Scientist: The target is a small secreted protein from leotiomyceta: MFKPLISLFALALTAAAEAAHTPLNITAISSRNGYSVLECWQLASVPVEAMSAANYLVGETTKATWSRIEPRTTVGEAWAPSVQLSIILNGLIRITSPAPAPDPQNSSASIPLPDQTGASGDTARPQTNVAYIMPGTLRSSVVIAADLKSLSTVVGHYTEFPSDEPTILVQIPFQDNKAPEHTILHDGACI

The starting minibinder is: DDDDDDDEDLIEVLKEILKTSPPEEIRRLPAVRRYIERFKRRAEESGSMSPELKELLELYEKII

Predicted structure:
């Protein structure tokens, strides 16, 4: 009696690959060659279906802070104080990365030129990108800040809170300053 | 006129968002809609509208 040799093995392999998961993408402020940069990170986290949800482990964390920033606040050049997840509950953040160079026409005397100090000129500097962080979508309501000052030694990012309302953030450091495992999809914020 | 002078930076950032974001994403952003509605109300109450605010509102109307 002849039995068909083709079985579920080949079909199971192909089906498993297609149904694995929807990736979680998060906008990140990272560092490249001493400059802060905006990147879109695809987290390596595979979701677990439980509790009527797809659950993504983002990372191990230490504590959370709740921060209020007054309306119409410009911070200017900044760095991540730790590798952290930030979640916006109200307001608006405009992040420019790397931070723009000071305008020479408006310079005061003796302005330091950090993006020219020992770093090669504009050819080493990443392209500037802008991210807008605001409530309402997955891609716009979270950001990972990973541009430690020890990494972005030439230029940090530039932070503005232009809203007419207070900006409210929850900021959650990752344990040991360890960013979640990821691949870089592209430069600039996730779309 | 210029009753929105305190918000020149916000208006400019909102215009940037409208020019650089996919229209479908903008339609689903309650934060942007809330800013637009608040500016419309202020302009009606003051009886004036800056050129920058007018441009913002025109950009938004093309998306909606």
């Amino acid at each position: 009696m002849f039995k068909p040799l083709i079985s579920l093995f080949a079909l199971a392999l192909t089906a498993a690959a297609e149904a694995a998961h929807t990736p979680l993408n998060i906008t990140a402020i990272s560092s490249r060659n001493g400059y802060s940069v905006l990147e879109c990170w695809q987290l390596a986290s595979v979701p677990v279906e439980a509790m009527s949800a797809a659950n993504y482990l983002v990372g191990e964390t230490t504590k959370a802070t709740w921060s209020r920033i007054e309306p119409r606040t410009t911070v200017g050049e900044a760095w991540a104080p730790s590798v952290q997840l930030s979640i916006i509950l109200n307001g608006l953040i405009r992040i420019t990365s790397p931070a723009p160079a000071p305008d020479p026409q408006n310079s005061s005397a003796s302005i330091p030129l950090p993006d020219q100090t020992g770093a090669s000129g504009d050819t080493a500097r990443p392209q500037t990108n802008v991210a807008y962080i605001m409530p309402g979508t997955l891609r716009s309501s979270v950001v990972i800040a990973a541009d430690l000052k020890s990494l972005s030694t030439v230029v940090g990012h530039y932070t503005e809170f232009p809203s007419d309302e207070p900006t409210i953030l929850v900021q959650i450091p990752f344990q040991d300053n360890k960013a979640p495992e990821h691949t870089i999809l592209h430069d600039g914020a996730c779309i | 006129d210029d009753d929105d002078d305190d918000d020149e930076d916000l208006i400019e950032v909102l215009k940037e968002i409208l020019k650089t974001s996919p229209p479908e994403e903008i339609r689903r952003l309650p934060a942007v809609r809330r800013y637009i509605e608040r500016f419309k109300r202020r302009a009606e109450e003051s009886g004036s509208m800056s050129p920058e605010l007018k441009e913002l509102l025109e950009l938004y109307e093309k998306i909606i």

Colleague: All structures and binding effects here come from prediction, not laboratory measurement.

Scientist: How does the binder with I17V and R28Y compare with the starting reference?

Colleague: Its predicted affinity falls far short. In helix 1, I17 lies against the target's Y132 and M134, while the smaller valine reaches only Y132. In helix 2, tyrosine loses R28's faint contact. Binder E16 also loses its salt bridge and hydrogen bond, so the cause is hard to isolate.

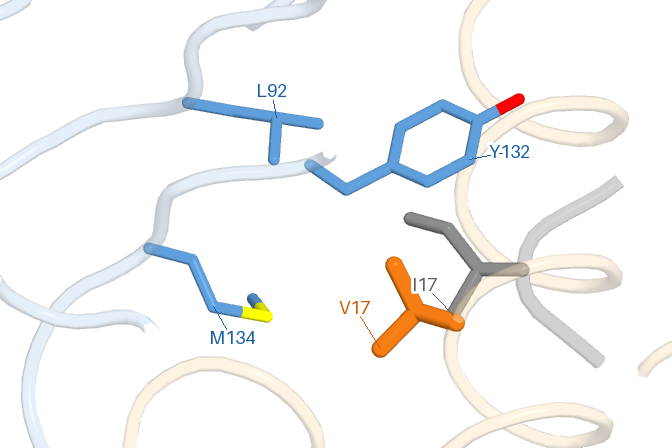
I17V near target L92, Y132 and M134, with the old side chain gray, the new orange and target residues blue. Only one of the repeated predictions is pictured each time, with dashes for its possible hydrogen bonds; the discussion ignores those that don't recur across predictions.

Scientist: Do D9Q and A31E strengthen or weaken the complex?

Colleague: They weaken it greatly in the prediction, leaving no reliable pose. D9, in helix 1, only grazes the target's P162, but A31, in helix 3, rests on its M134. A charge beside that methionine may be costly.

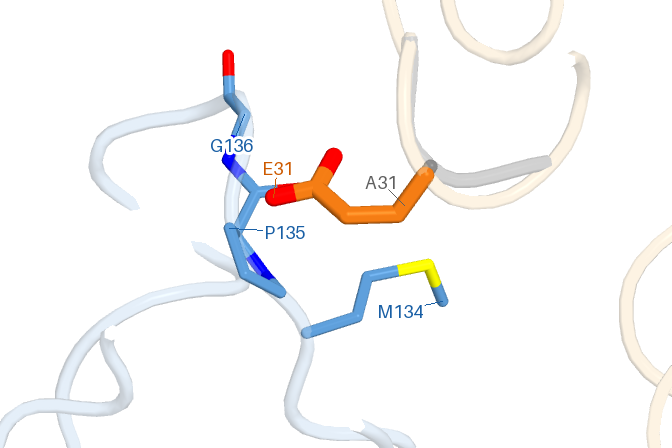
A31E overlaid on the earlier pose, near target M134, P135 and G136.

Scientist: Would E16Q with A31I help or hurt the interaction?

Colleague: Hurt, and badly, the model says. E16, in helix 1, forms a salt bridge with target R94 and a hydrogen bond with Y132. Neutral glutamine still touches Y132 but loses both bonds, a plausible cause. Isoleucine adds contacts with target G91 and P135.

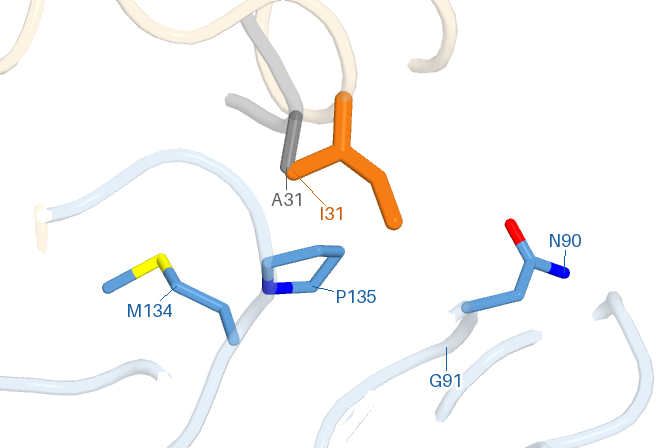
A31I near target N90, G91, M134 and P135.

Scientist: Is complex formation favoured by L29K and R38F?

Colleague: It is predicted to be strongly disfavoured, with no dependable placement. Loop residue L29 nestles against the target's M134 and T137, and R38, in helix 3, pairs with its D164 and E165. Charging a greasy contact or removing those salt bridges could each explain it.

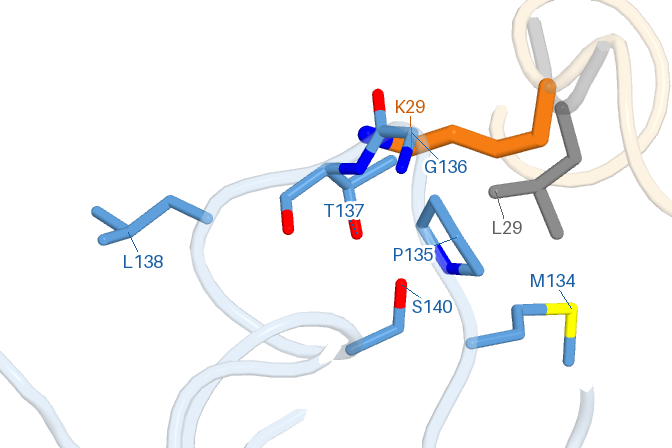
L29K overlaid on the earlier pose, near target M134, T137 and neighbours.

Scientist: Do L10V and E25N hurt binding?

Colleague: Yes, predicted binding drops sharply and the pose becomes uncertain. L10, in helix 1, covers target P162, S163 and D164, which valine may be too short to do. E25, in helix 2, has only marginal contacts, though it can't be excluded.

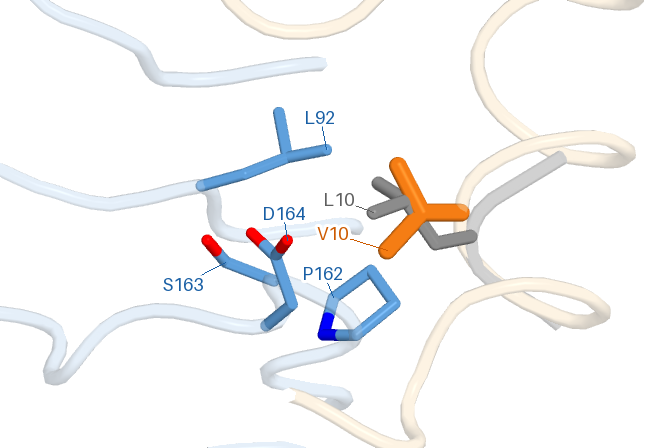
L10V overlaid on the earlier pose, near target L92, P162, S163 and D164.

Scientist: How does D7E compare with the reference?

Colleague: Its computed affinity is much lower. D7, in the loop before helix 1, makes a salt bridge with target R72, which glutamate merely brushes. The charge is unchanged, so side-chain length seems to matter.

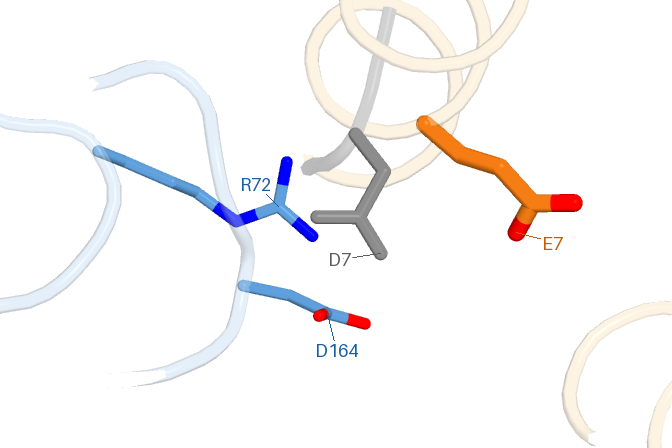
D7E near target R72 and D164.

Scientist: Do D7K and E16R strengthen or weaken the complex?

Colleague: They are expected to weaken it severely, and no trustworthy pose emerges. The original acids pair with the target's R72 and R94. Reversing both charges probably turns attraction into repulsion.

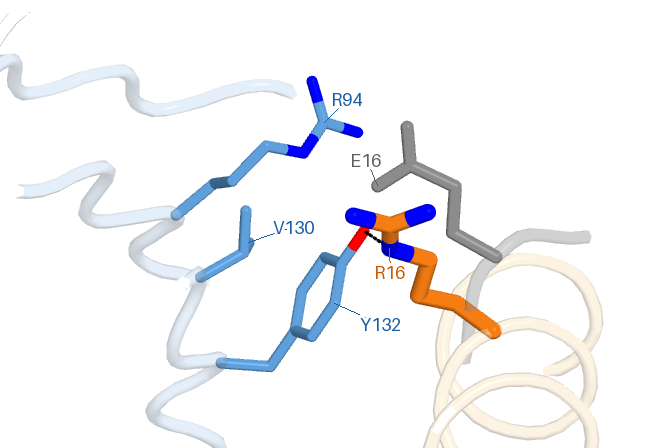
E16R near target R94, V130 and Y132.

Scientist: Would L29A with R38Q help or hurt?

Colleague: Hurt considerably, by prediction, with the binding position unresolved. Alanine offers target M134 and T137 less surface than leucine, and glutamine has no charge for D164 and E165. Their effects can't be separated.

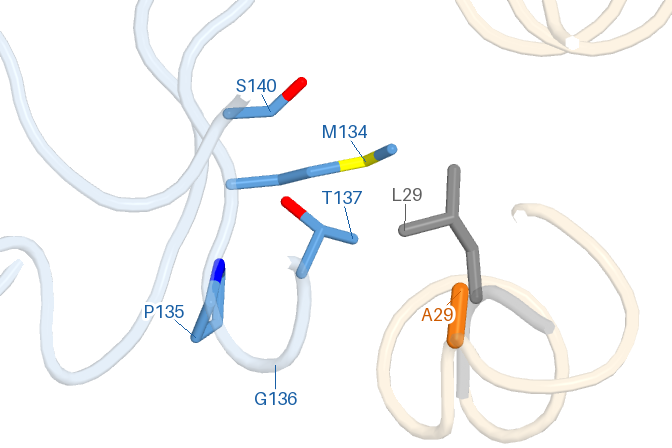
L29A near target M134, T137 and neighbours.

Scientist: Is complex formation favoured by A31E and R38M?

Colleague: It is heavily disfavoured in the model, again without a credible pose. Glutamate brings charge toward target M134, while methionine cannot replace arginine's salt bridges. Every R38 replacement so far removes the positive charge, though always alongside another substitution.

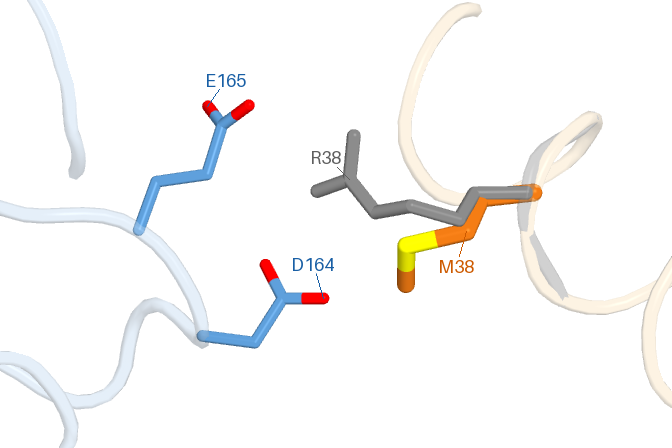
R38M overlaid on the earlier pose, near target D164 and E165.

Scientist: Does D9L hurt binding?

Colleague: No, it is predicted to help, and this design becomes the reference. Where aspartate only skims target P162, leucine settles against it, and a nonpolar side chain plausibly suits the proline ring better. Binder E12 also gains a salt bridge with target R94.

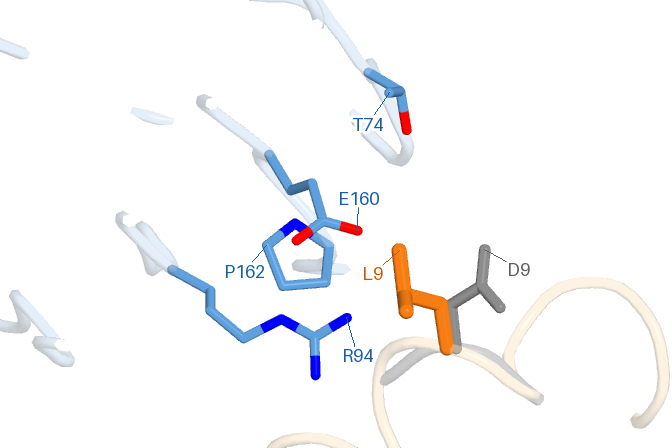
D9L near target T74, R94, E160 and P162.

Scientist: How does E12Q compare with that reference?

Colleague: It matches it closely in predicted affinity, so the reference stays. This helix 1 position loses its bridge to target R94 and keeps no lasting contact. The bridge appears dispensable, perhaps because binder E16 already engages that arginine.

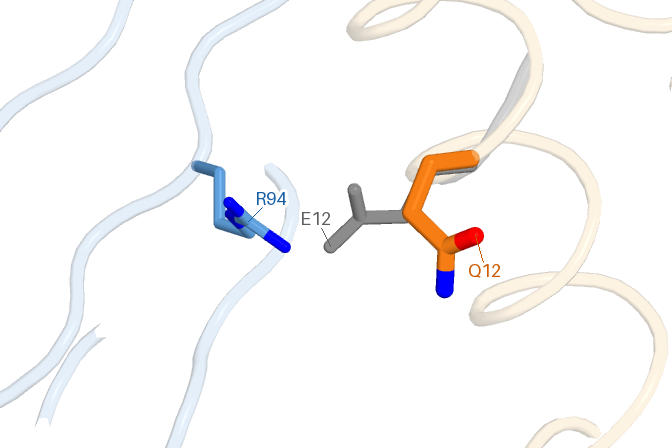
E12Q near target R94.

Scientist: Does I17W strengthen or weaken the complex?

Colleague: It weakens the modelled complex greatly. Tryptophan keeps isoleucine's contacts with target Y132 and M134 and adds L92, so lost contacts don't explain it. The large ring may crowd the site.

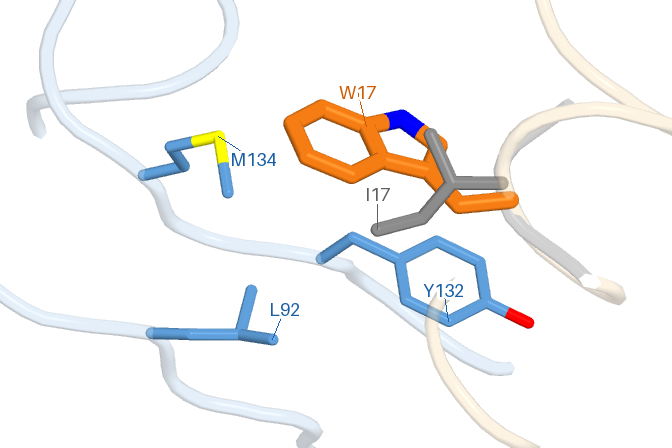
I17W near target L92, Y132 and M134.

Scientist: Would L9Y with V13H help or hurt?

Colleague: They are predicted to hurt a great deal, leaving the pose unsettled. L9 lies on target P162, and V13, also in helix 1, sits among its L92, R94, Y132 and P162. Histidine may be too large and polar there, though tyrosine could contribute.

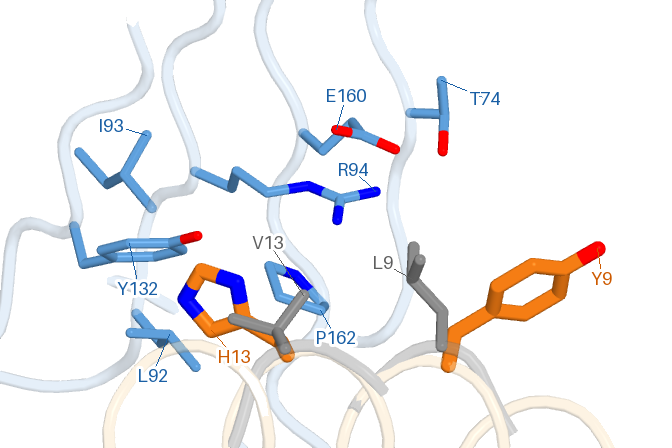
V13H and L9Y overlaid on the earlier pose, near target L92, R94, Y132 and P162.

Scientist: Is complex formation favoured by E25W and Y35H?

Colleague: Disfavoured, according to the prediction. Tryptophan trades E25's salt bridge with target R139, present in this reference, for contact with S140. In helix 3, histidine keeps Y35's hydrogen bond to target S163. Binder L29 also loses target T137, so several changes could be responsible.

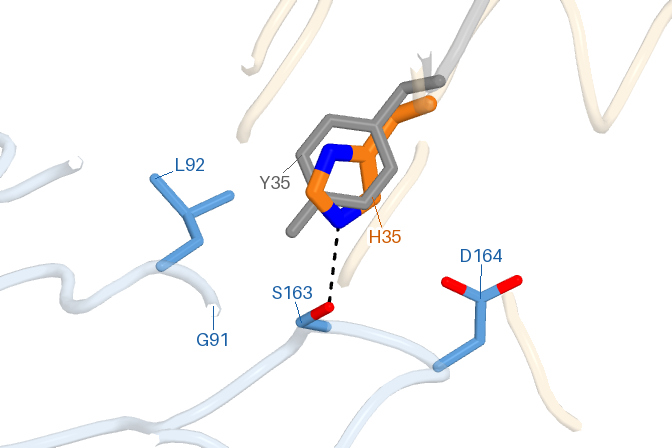
Y35H near target G91, L92, S163 and D164.

Scientist: Do I17V and S21F hurt binding?

Colleague: No, predicted binding improves, and both carry forward into the new reference. S21, in the loop after helix 1, has no stable contact, whereas phenylalanine reaches target Y132, M134 and S140. Valine this time retains both Y132 and M134. Binder T20 gains Y132, and E25 swaps target R139 for a hydrogen bond to the L138 backbone. The ring may cover exposed nonpolar surface while valine makes room, but neither substitution appears alone.

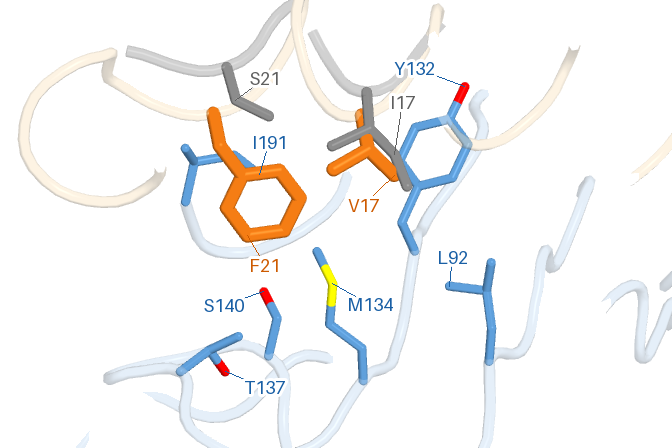
I17V and S21F near target L92, Y132, M134, T137, S140 and I191.

Scientist: How does A31I alone compare?

Colleague: Its expected affinity is about level with the reference, which stays. Alanine now hardly reaches target P135, while isoleucine contacts both it and G91, without evident benefit. That tolerance points to E16Q as the trouble in their earlier pairing, although the background differs.

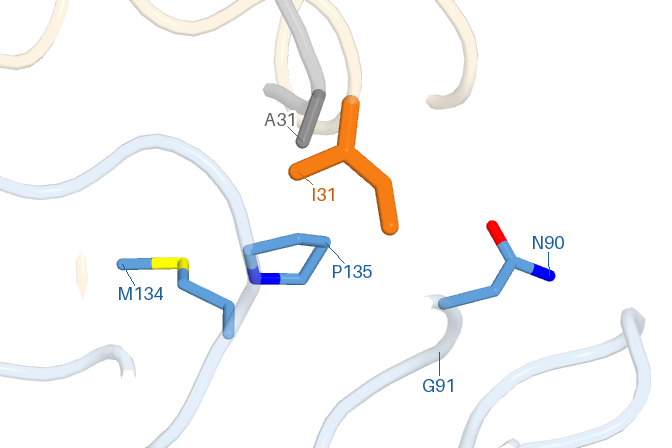
A31I near target N90, G91, M134 and P135.

Scientist: Do L29M and Y35D strengthen or weaken the complex?

Colleague: They weaken it in the prediction. Methionine keeps target M134 but loses leucine's contacts with G136 and T137. Aspartate retains the hydrogen bond to target S163 and adds one to the D164 backbone, yet puts negative charge beside that acidic residue. Either poorer packing or repulsion could outweigh the new bond.

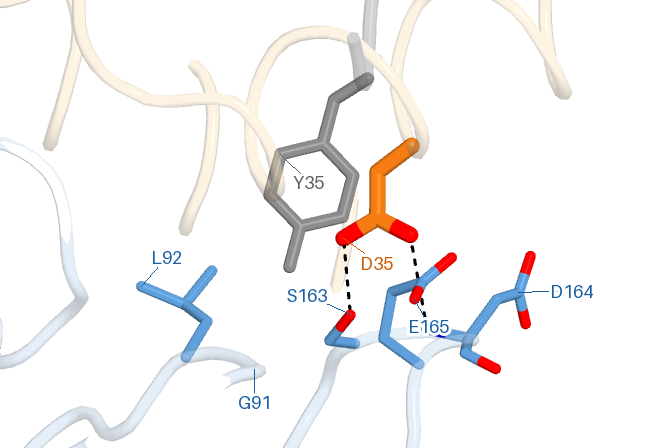
Y35D near target G91, L92, S163, D164 and E165.

Scientist: Which design is best overall?

Colleague: The one carrying D9L, I17V and S21F, predicted to bind better than the start and with a confidently modelled interface: DDDDDDDELLIEVLKEVLKTFPPEEIRRLPAVRRYIERFKRRAEESGSMSPELKELLELYEKII

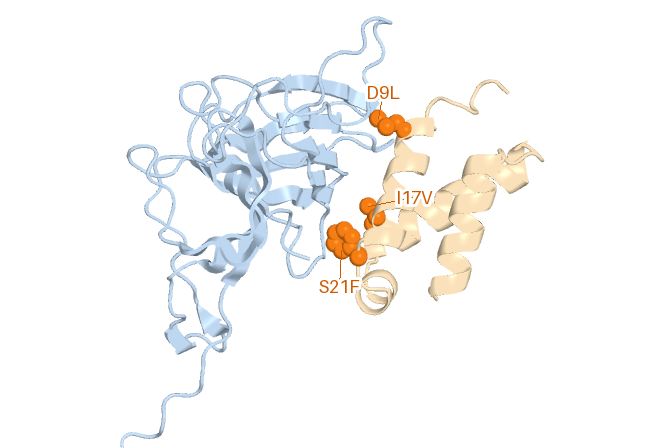
The final complex, with the target pale blue, the binder pale orange and side chains differing from the start as orange spheres.

Scientist: What does this target want from a binder?

Colleague: The predictions favour nonpolar coverage of two target patches. Binder L9, L10 and V13 gather around P162, while V17, F21 and L29 cover the Y132 and M134 region. Positions 13 and 17 seem to need compact side chains, with aromatic bulk accommodated at 21.

Around these, the predictions favour matched charges: aspartate at binder position 7 for target R72, glutamate at 16 for R94, and arginines at 38 and 42 for the acidic D164 and E165 loop, although 42 is never varied. Binder Y35 supplies a hydrogen bond to target S163. Position 12 tolerates glutamine, and 31 isoleucine.

They argue against lengthening D7 or placing tryptophan at 17. Less certainly, since the evidence comes from paired substitutions, they argue against shortening L10 or L29, removing the charge at 16 or 38, and adding charge at 29, 31 or 35.